Mutations in a minibinder against an archaeal peptidyl-prolyl cis-trans isomerase

A helix-borne tyrosine, ringed by binder side chains, is the landmark of this site on an archaeal peptidyl-prolyl cis-trans isomerase. The starting binder, 74 residues long, meets the site with two helices and a C-terminal tail. All structures and binding outcomes here are computer predictions, not measurements.

Target sequence: MNKGDIVRIDYTLWTVEQDREEIRDTTIEQVAKDNGIYDPNRRYAPEVVIIGSKMVLEELEKAIMNAELGKEYDIYLEPSQAYGERNPSLLKVYSPRDFERNKITPEVGKFVTINGQNGKVVSISPGRILVDFNNPLAGKKLHYKFVVKEIVEGIENKILALIEASYNRDLNEFKVKEYDDHIEIILADSCKYRSEWVSAKYFIVGYIRDYTDKEIRFVEIYKGKSEEKKQEEKKEENKN

Starting binder: MTEKEKLVKERLNFYLRVLNRKAREPSRTEEVEKHYEKVLISAMRFEDGEMSYEKAEKLLKELEKVYGINAPVI

Folding the sequences together gives this model.
Amino acid sequence: MNKGDIVRIDYTLWTVEQDREEIRDTTIEQVAKDNGIYDPNRRYAPEVVIIGSKMVLEELEKAIMNAELGKEYDIYLEPSQAYGERNPSLLKVYSPRDFERNKITPEVGKFVTINGQNGKVVSISPGRILVDFNNPLAGKKLHYKFVVKEIVEGIENKILALIEASYNRDLNEFKVKEYDDHIEIILADSCKYRSEWVSAKYFIVGYIRDYTDKEIRFVEIYKGKSEEKKQEEKKEENKN
Amino acid sequence: MTEKEKLVKERLNFYLRVLNRKAREPSRTEEVEKHYEKVLISAMRFEDGEMSYEKAEKLLKELEKVYGINAPVI
């Protein structure tokens, strides 16, 4: 595999502390349900990974690049290969007045946002509130179990994967067709009003322009007035 | 485009990917959403030559402070 290659992986992530493993994430719906971390608002599907994007921990990326399609792997990352050691200087002390000023009610174990930084309340004592701004995974050994489910081939399939990775909605509405002189991308209707599409479009254009010189055409479809009139006539019939 | 400008472009695109992922999480904050919008606009303007190197570097320093230099999301 090379930089710019696109793969789809299933993974499950645990943190390892002493003799215990705690599940933190999975792409697999049944694993999420079986382990009490199921989120009904989450789409469970293999994760799209772009090799060289630095969105994946380096050691996990190396393992993916050397993996056989369809084979299951287990890897263990020390904190230095993951989110690093905990930084004591990111433990900060606040007064209750500081929390009142920011309109925050502190509770031990809950996250708060102070001056744009997200931290976990560690302790509350008279006149002092201790907040930990470390990454929740800092200082923890990680265990990944993963499978490369697909190595994405062909520009049409790569574009659909990029849409999935950066937009992740209404995927069945997109249609991608490569022609001799251009690539046509028929958009989902939600792209007309969702700002998330602007970011996705920027990524997709950037990727395609590094890969080919073909012109890229994004198509928004608005139904013709005859189709709108037919729907209006149907509404009038229902009223009568 | 100079080598320094290419690095700035790469770093802006990196944070845009990070923020795109974070903005899709149910636990996203208003700060993440604001940073996402700002970085998107800045990456586009910088590529078009409509944002100065100095302004882009200032934004990158802010993002590095908040999210870290290497902010993997998987």

Binder helices 1 and 2 converge on that tyrosine, target Tyr202, while the tail runs along the target loop containing Met55. Every mutation is in the binder, and each mutant is built on and compared with the incumbent, the best design so far.

Mutant 1. Arginine 17 to tryptophan in helix 1, with proline 72 to alanine in the tail, raises computed binding. The arginine rests against target Met55 and Phe203; tryptophan keeps both and adds Ile50, Ala165 and Ser166. Its broad ring plausibly suits this largely nonpolar patch better than a charged chain. Alanine stays against target Val56 and Leu57 but gives up proline's contacts with Tyr83. Neither mutation can be credited alone, and both are carried forward.

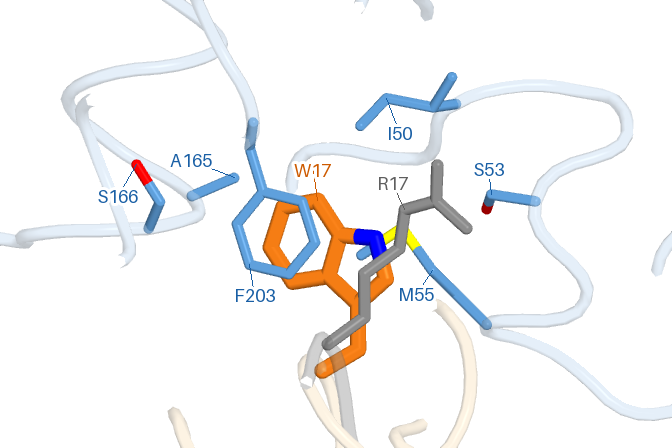
Arginine 17 to tryptophan, with the old side chain gray, the new one orange, and target residues including Ile50, Met55 and Phe203 blue. Only one of the repeated predictions is pictured each time, with dashes for its possible hydrogen bonds; only those that persist from model to model count as bonds in the text.

Mutant 2. With asparagine 13 to aspartate and alanine 23 to valine, both in helix 1, computed binding goes up sharply. Aspartate, like asparagine, lies against target Tyr202 and hydrogen-bonds to it; a carboxylate may be the better acceptor for the tyrosine hydroxyl. Valine only grazes target Glu196, where alanine makes no lasting contact. Elsewhere, binder Leu16 reaches target Ser199, and binder Tyr36 bonds to the backbone of target Ser195. These modest changes do not fully explain the gain. The pair enters the incumbent.

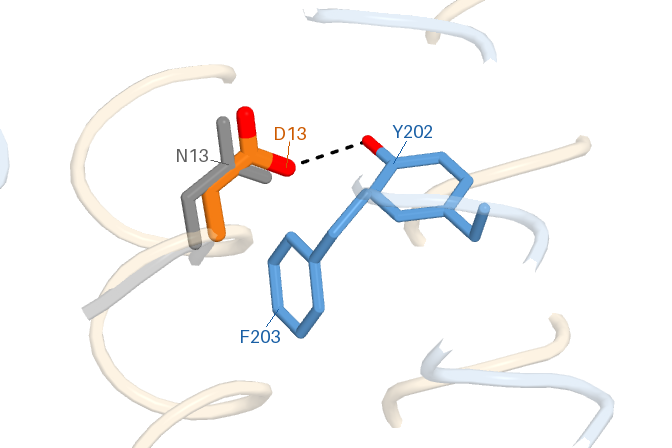
Asparagine 13 to aspartate beside target Tyr202 and Phe203.

Mutant 3. Combining aspartate 13 to glutamine with alanine 72 to glutamine underperforms badly in silico. Gln13 preserves the binder's contacts with target Tyr202, but the tail changes. Gln72 leaves target Leu57 and merely brushes Tyr83 and Asn135, while binder Val73 and Ile74 lose their backbone hydrogen bonds to target Met55. A long polar side chain may unseat the tail, although the lost charge at position 13 could also contribute.

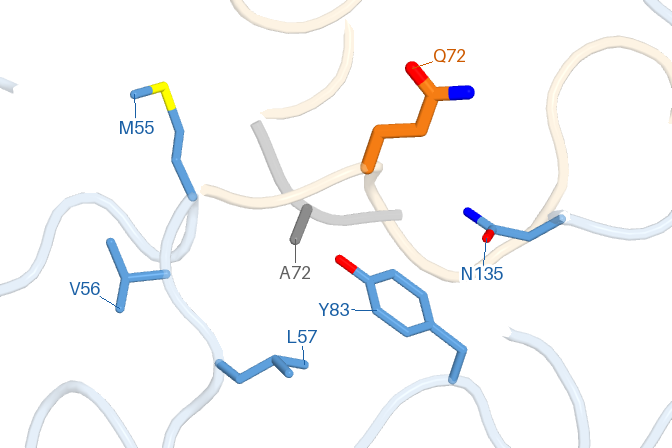
Alanine 72 to glutamine among target Met55, Val56, Leu57, Tyr83 and Asn135.

Mutant 4. Aspartate 13 to tyrosine, with valine 73 to proline in the tail, lowers computed binding greatly. No reliable bound arrangement emerges, so the new contacts are unknown. In the incumbent, aspartate bonds to target Tyr202, and valine pairs backbone to backbone with target Met55. Tyrosine may be too bulky for its place, and proline has no amide hydrogen to offer a backbone partner. Either could be responsible.

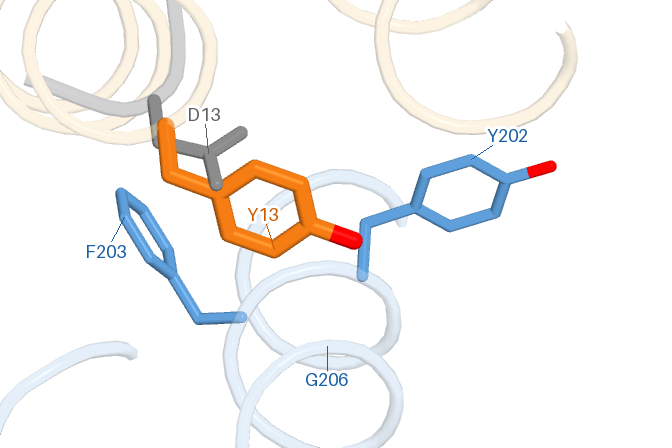
Aspartate 13 to tyrosine near target Tyr202, Phe203 and Gly206.

Mutant 5. Arginine 24 to glutamate in helix 1 and alanine 43 to valine in helix 2 together cause a large fall in computed binding. Arginine donates a hydrogen bond to the backbone of target Ala165 and lies against Glu196. Glutamate cannot donate that bond and, despite a new salt bridge with target Arg169, brings negative charge close to Glu196. Valine retains alanine's contact with target Tyr202. The charge reversal is the likelier cause, though it is not isolated.

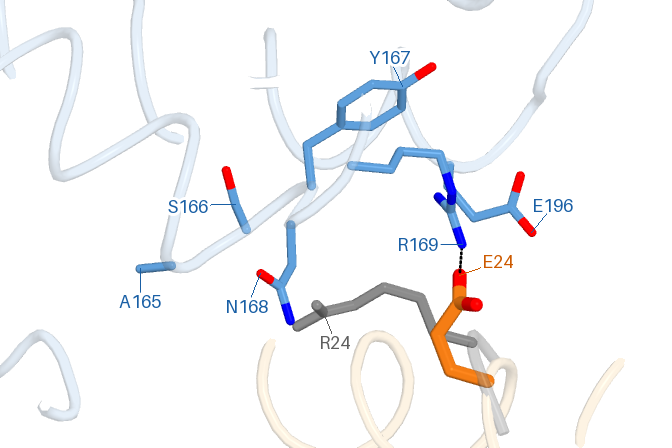
Arginine 24 to glutamate with target Ala165, Arg169 and Glu196.

Mutant 6. Pairing leucine 16 to phenylalanine in helix 1 with valine 73 to threonine strongly underperforms in silico. The binder's placement is too uncertain to read contacts from. The original leucine fits against target Ser199, Tyr202 and Phe203, where a rigid ring may lack room. Threonine resembles valine in shape but would present a hydroxyl to the nonpolar side chain of target Met55.

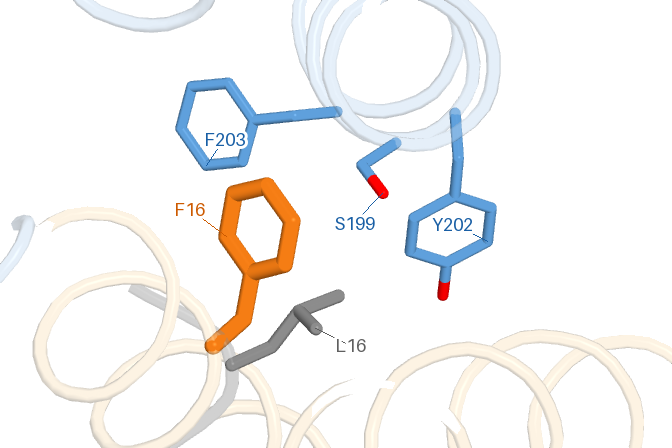
Leucine 16 to phenylalanine beside target Ser199, Tyr202 and Phe203.

Mutant 7. For leucine 40 to isoleucine and alanine 43 to glycine, both in helix 2, computed binding goes down steeply. Isoleucine touches target Val198 and Ser199 just as leucine does, whereas glycine nearly loses contact with target Tyr202. Removing the methyl group may leave a gap beside the ring. Both replacements also favor helices less than the originals, so helix 2 itself may suffer.

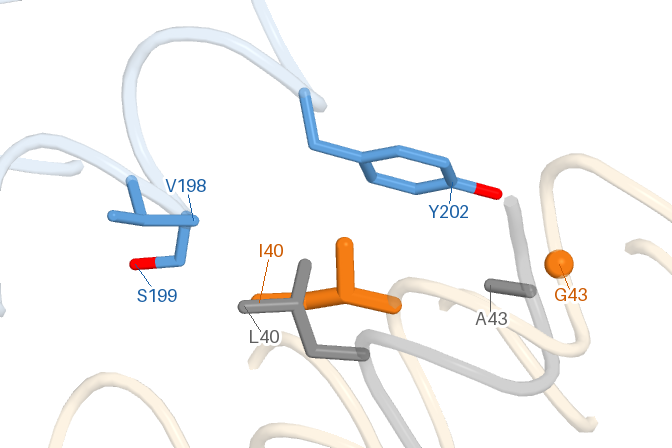
Leucine 40 to isoleucine and alanine 43 to glycine facing target Val198, Ser199 and Tyr202.

Mutant 8. Arginine 24 to threonine, made alone, underperforms by a wide margin in silico. The hydrogen bond to the backbone of target Ala165 disappears, and the short side chain scarcely reaches target Arg169 and Glu196. With no second mutation involved, the loss belongs to this position. Arginine's reach and positive charge beside an acidic residue probably both help.

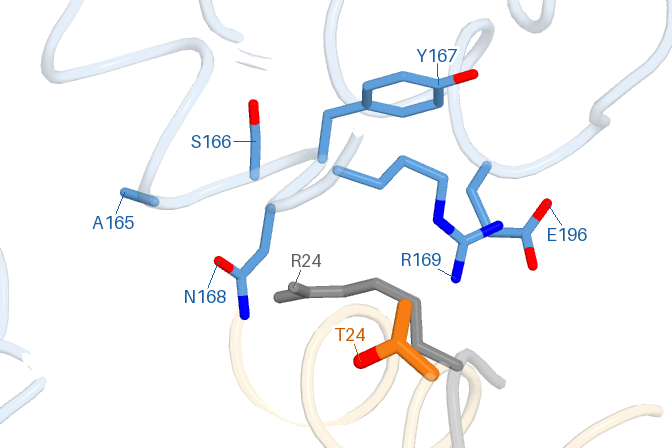
Arginine 24 to threonine near target Ala165, Arg169 and Glu196.

Mutant 9. Arginine 24 to tyrosine, accompanied by leucine 40 to histidine, sends computed binding far down. The prediction settles on no dependable complex. Tyrosine lacks the charge and flexibility with which arginine meets target Ala165 and Glu196, and histidine would put a polar ring where leucine covers target Val198 and Ser199. Their separate effects are unknown.

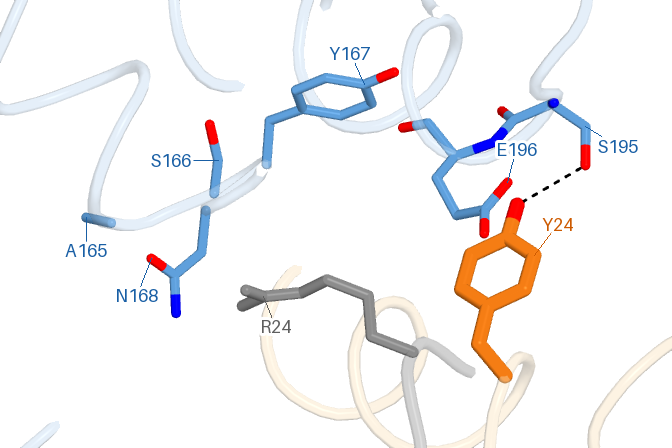
Arginine 24 to tyrosine near target Ala165, Ser195 and Glu196.

Mutant 10. Computed binding goes down with arginine 21 to leucine in helix 1. Arginine forms a salt bridge with target Glu47, whereas leucine finds no consistent partner. Binder Trp17 also loses contact with target Ile50. New contacts elsewhere, including binder Val66 with target Gln117, apparently fail to compensate, suggesting that the charge pair is useful.

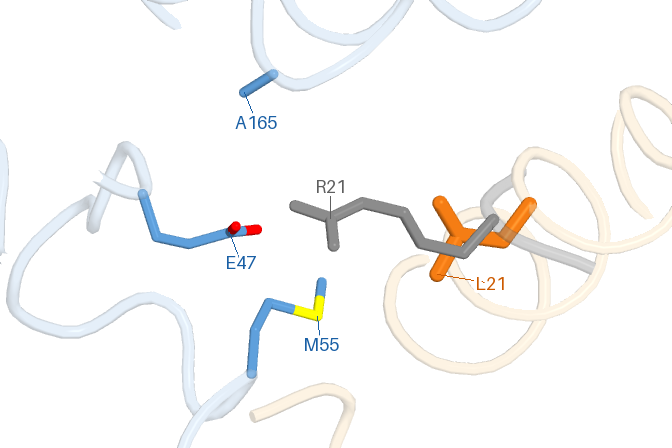
Arginine 21 to leucine with target Glu47, Met55 and Ala165.

Mutant 11. Tyrosine 36 to glutamate in helix 2, plus isoleucine 74 to valine at the tail's tip, underperforms markedly in silico. Glutamate keeps a side-chain hydrogen bond with target Ser199 but loses the ring's packing there and the bonds to the backbone of Ser195 and Ser199. Valine still touches target Tyr11, Glu47 and Val56, yet neither it nor binder Val73 pairs with the backbone of target Met55. Smaller side chains may loosen both regions.

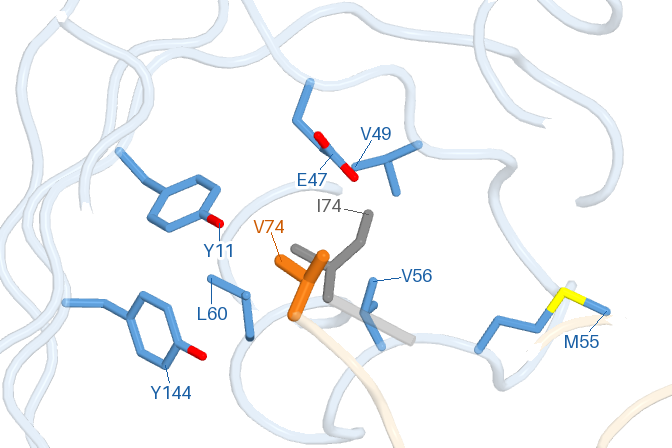
Isoleucine 74 to valine among target Tyr11, Glu47, Met55, Val56 and Leu60.

Mutant 12. Phenylalanine 14 to histidine in helix 1 outperforms the incumbent in silico. Phenylalanine only skims target Lys54; histidine lies against it and hydrogen-bonds to its backbone. A ring with polar nitrogens appears better suited to this loop. Binder Trp17 also gains target Leu162 and binder Ile74 gains target Leu60, although some contacts lapse, including the latter's backbone bond to target Met55. The histidine is carried forward.

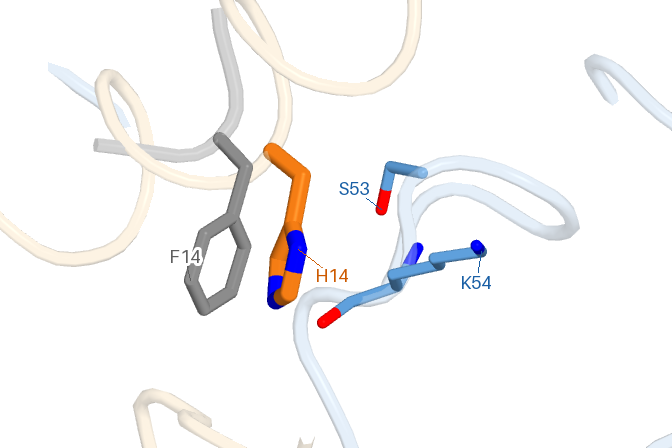
Phenylalanine 14 to histidine beside target Ser53 and Lys54.

Mutant 13. Asparagine 20 to glutamine in helix 1, with glutamate 31 to phenylalanine in helix 2, reduces computed binding. Glutamine still touches target Ser166 and bonds to Ser199, but loses asparagine's bond to the Ser166 backbone. Binder Arg24 also releases target Ala165, so the longer amide may disturb a closely spaced network. Phenylalanine trades glutamate's contact with target Gln117 for one with Gly116, and its share of the loss is unknown.

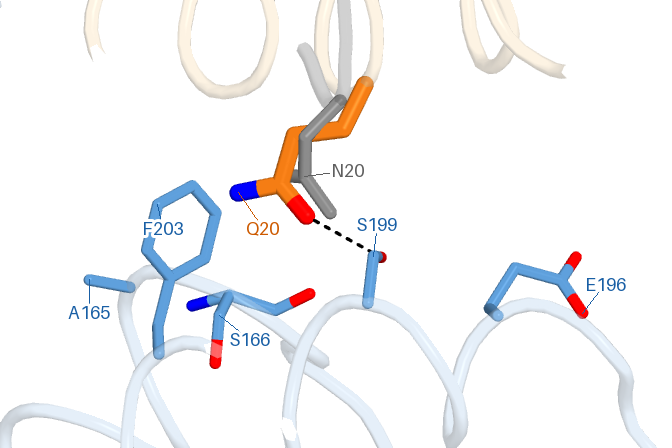
Asparagine 20 to glutamine among target Ala165, Ser166, Ser199 and Phe203.

Mutant 14. On changing arginine 24 to lysine and, in the tail, alanine 71 to threonine, computed binding drops heavily. Lysine keeps the charge but bonds to the backbone of target Ser166 instead of Ala165. Position 71 remains marginal, shifting from a light touch on target Lys54 to one on Tyr83, while binder Asn70 loses its bond to target Ala82. Charge alone may not replace arginine's guanidinium group, but the tail mutation clouds that inference.

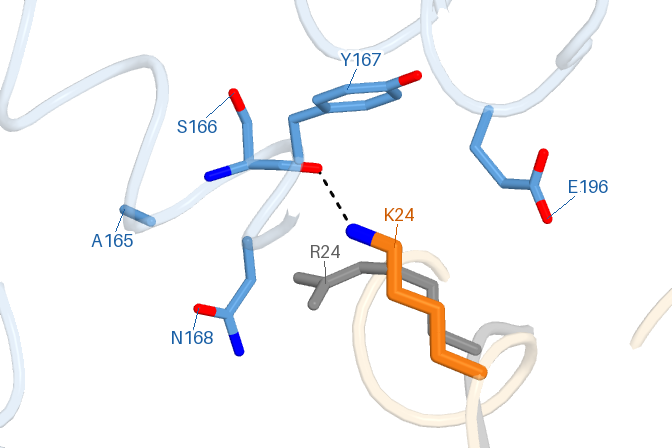
Arginine 24 to lysine near target Ala165, Ser166 and Glu196.

Mutant 15. Aspartate 13 to glutamate, together with asparagine 70 to aspartate in the tail, greatly underperforms in silico. Glutamate maintains the hydrogen bond and packing with target Tyr202. Binder Asp70 loses asparagine's bond to the backbone of target Ala82, as expected when a donor becomes an acceptor, and only grazes Leu57. Binder Ile74 also slips from target Leu60 and Tyr83. The contacts implicate the tail, without excluding a cost from extra length at position 13.

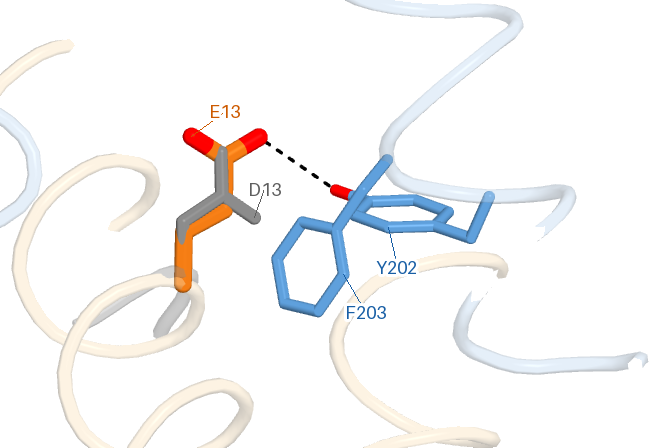
Aspartate 13 to glutamate beside target Tyr202 and Phe203.

Mutant 16. Tyrosine 36 to phenylalanine with isoleucine 74 to glutamate brings computed binding down severely. Phenylalanine stays against target Ser199 but, lacking the hydroxyl, loses the hydrogen bond. Isoleucine nestles among target Tyr11, Glu47, Val56 and Leu60, with backbone bonds to Tyr83 and Tyr144; glutamate holds none of these. A carboxylate seems poorly matched to a largely nonpolar pocket bordered by an acid.

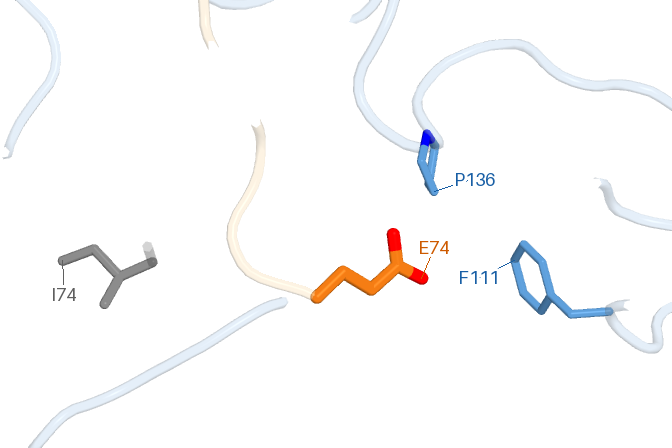
Isoleucine 74 to glutamate, with the old binder overlaid on the new pose and target Phe111 and Pro136 drawn.

Mutant 17. Isoleucine 74 to glutamate by itself also lowers computed binding greatly. The terminal residue again leaves its pocket and finds no stable contact, while binder Trp17 loses target Leu162 and binder Arg24 loses target Ala165. This mutation is sufficient for a large loss, so the previous mutant says little about the value of the hydroxyl on binder Tyr36.

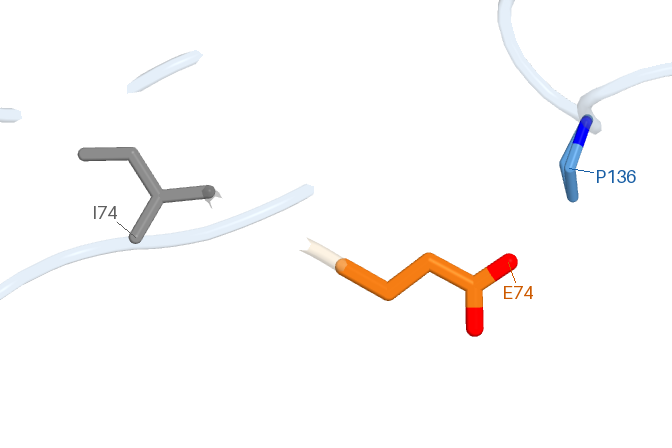
Isoleucine 74 to glutamate, with the old binder superposed on the new pose and target Pro136 drawn.

The best design overall is mutant 12, which carries Asp13, His14, Trp17, Val23 and Ala72. It far outperforms the starting binder in silico, and its interface is predicted with confidence.

Final binder: MTEKEKLVKERLDHYLWVLNRKVREPSRTEEVEKHYEKVLISAMRFEDGEMSYEKAEKLLKELEKVYGINAAVI

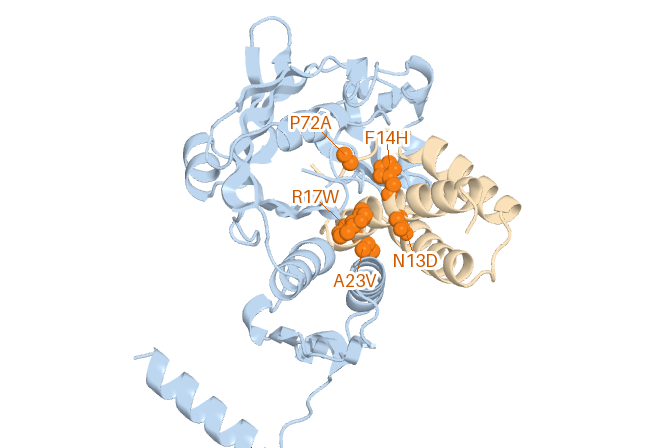
The final complex, with the target pale blue, the binder pale orange, and side chains that differ from the start as orange spheres.

The predictions favor a binder that surrounds target Tyr202 with a short acceptor, Asp13, and the nonpolar Leu16, Ala43 and Met44. Nearby, binder Trp17 covers the patch around target Met55 and Phe203, and binder Asn20, Tyr36 and Leu40 gather at target Ser199. Most of these preferences rest on paired mutations or contacts alone.

Single mutations give firmer support to four binder positions. These call for a polar ring at 14 for the backbone of target Lys54, arginine at 21 for target Glu47, arginine at 24 for the backbone of target Ala165, and a hydrophobic isoleucine at 74 for the pocket by target Tyr11 and Val56. The tail is also favored with its backbone bonds intact, from binder Asn70 to target Ala82 and from binder Val73 to target Met55.

The predictions most clearly disfavor an acid at binder position 74 and the loss of either arginine. With less certainty, they argue against bulky rings at 13 and 16, glycine at 43, and changes at 70, 72 or 73 that loosen the tail.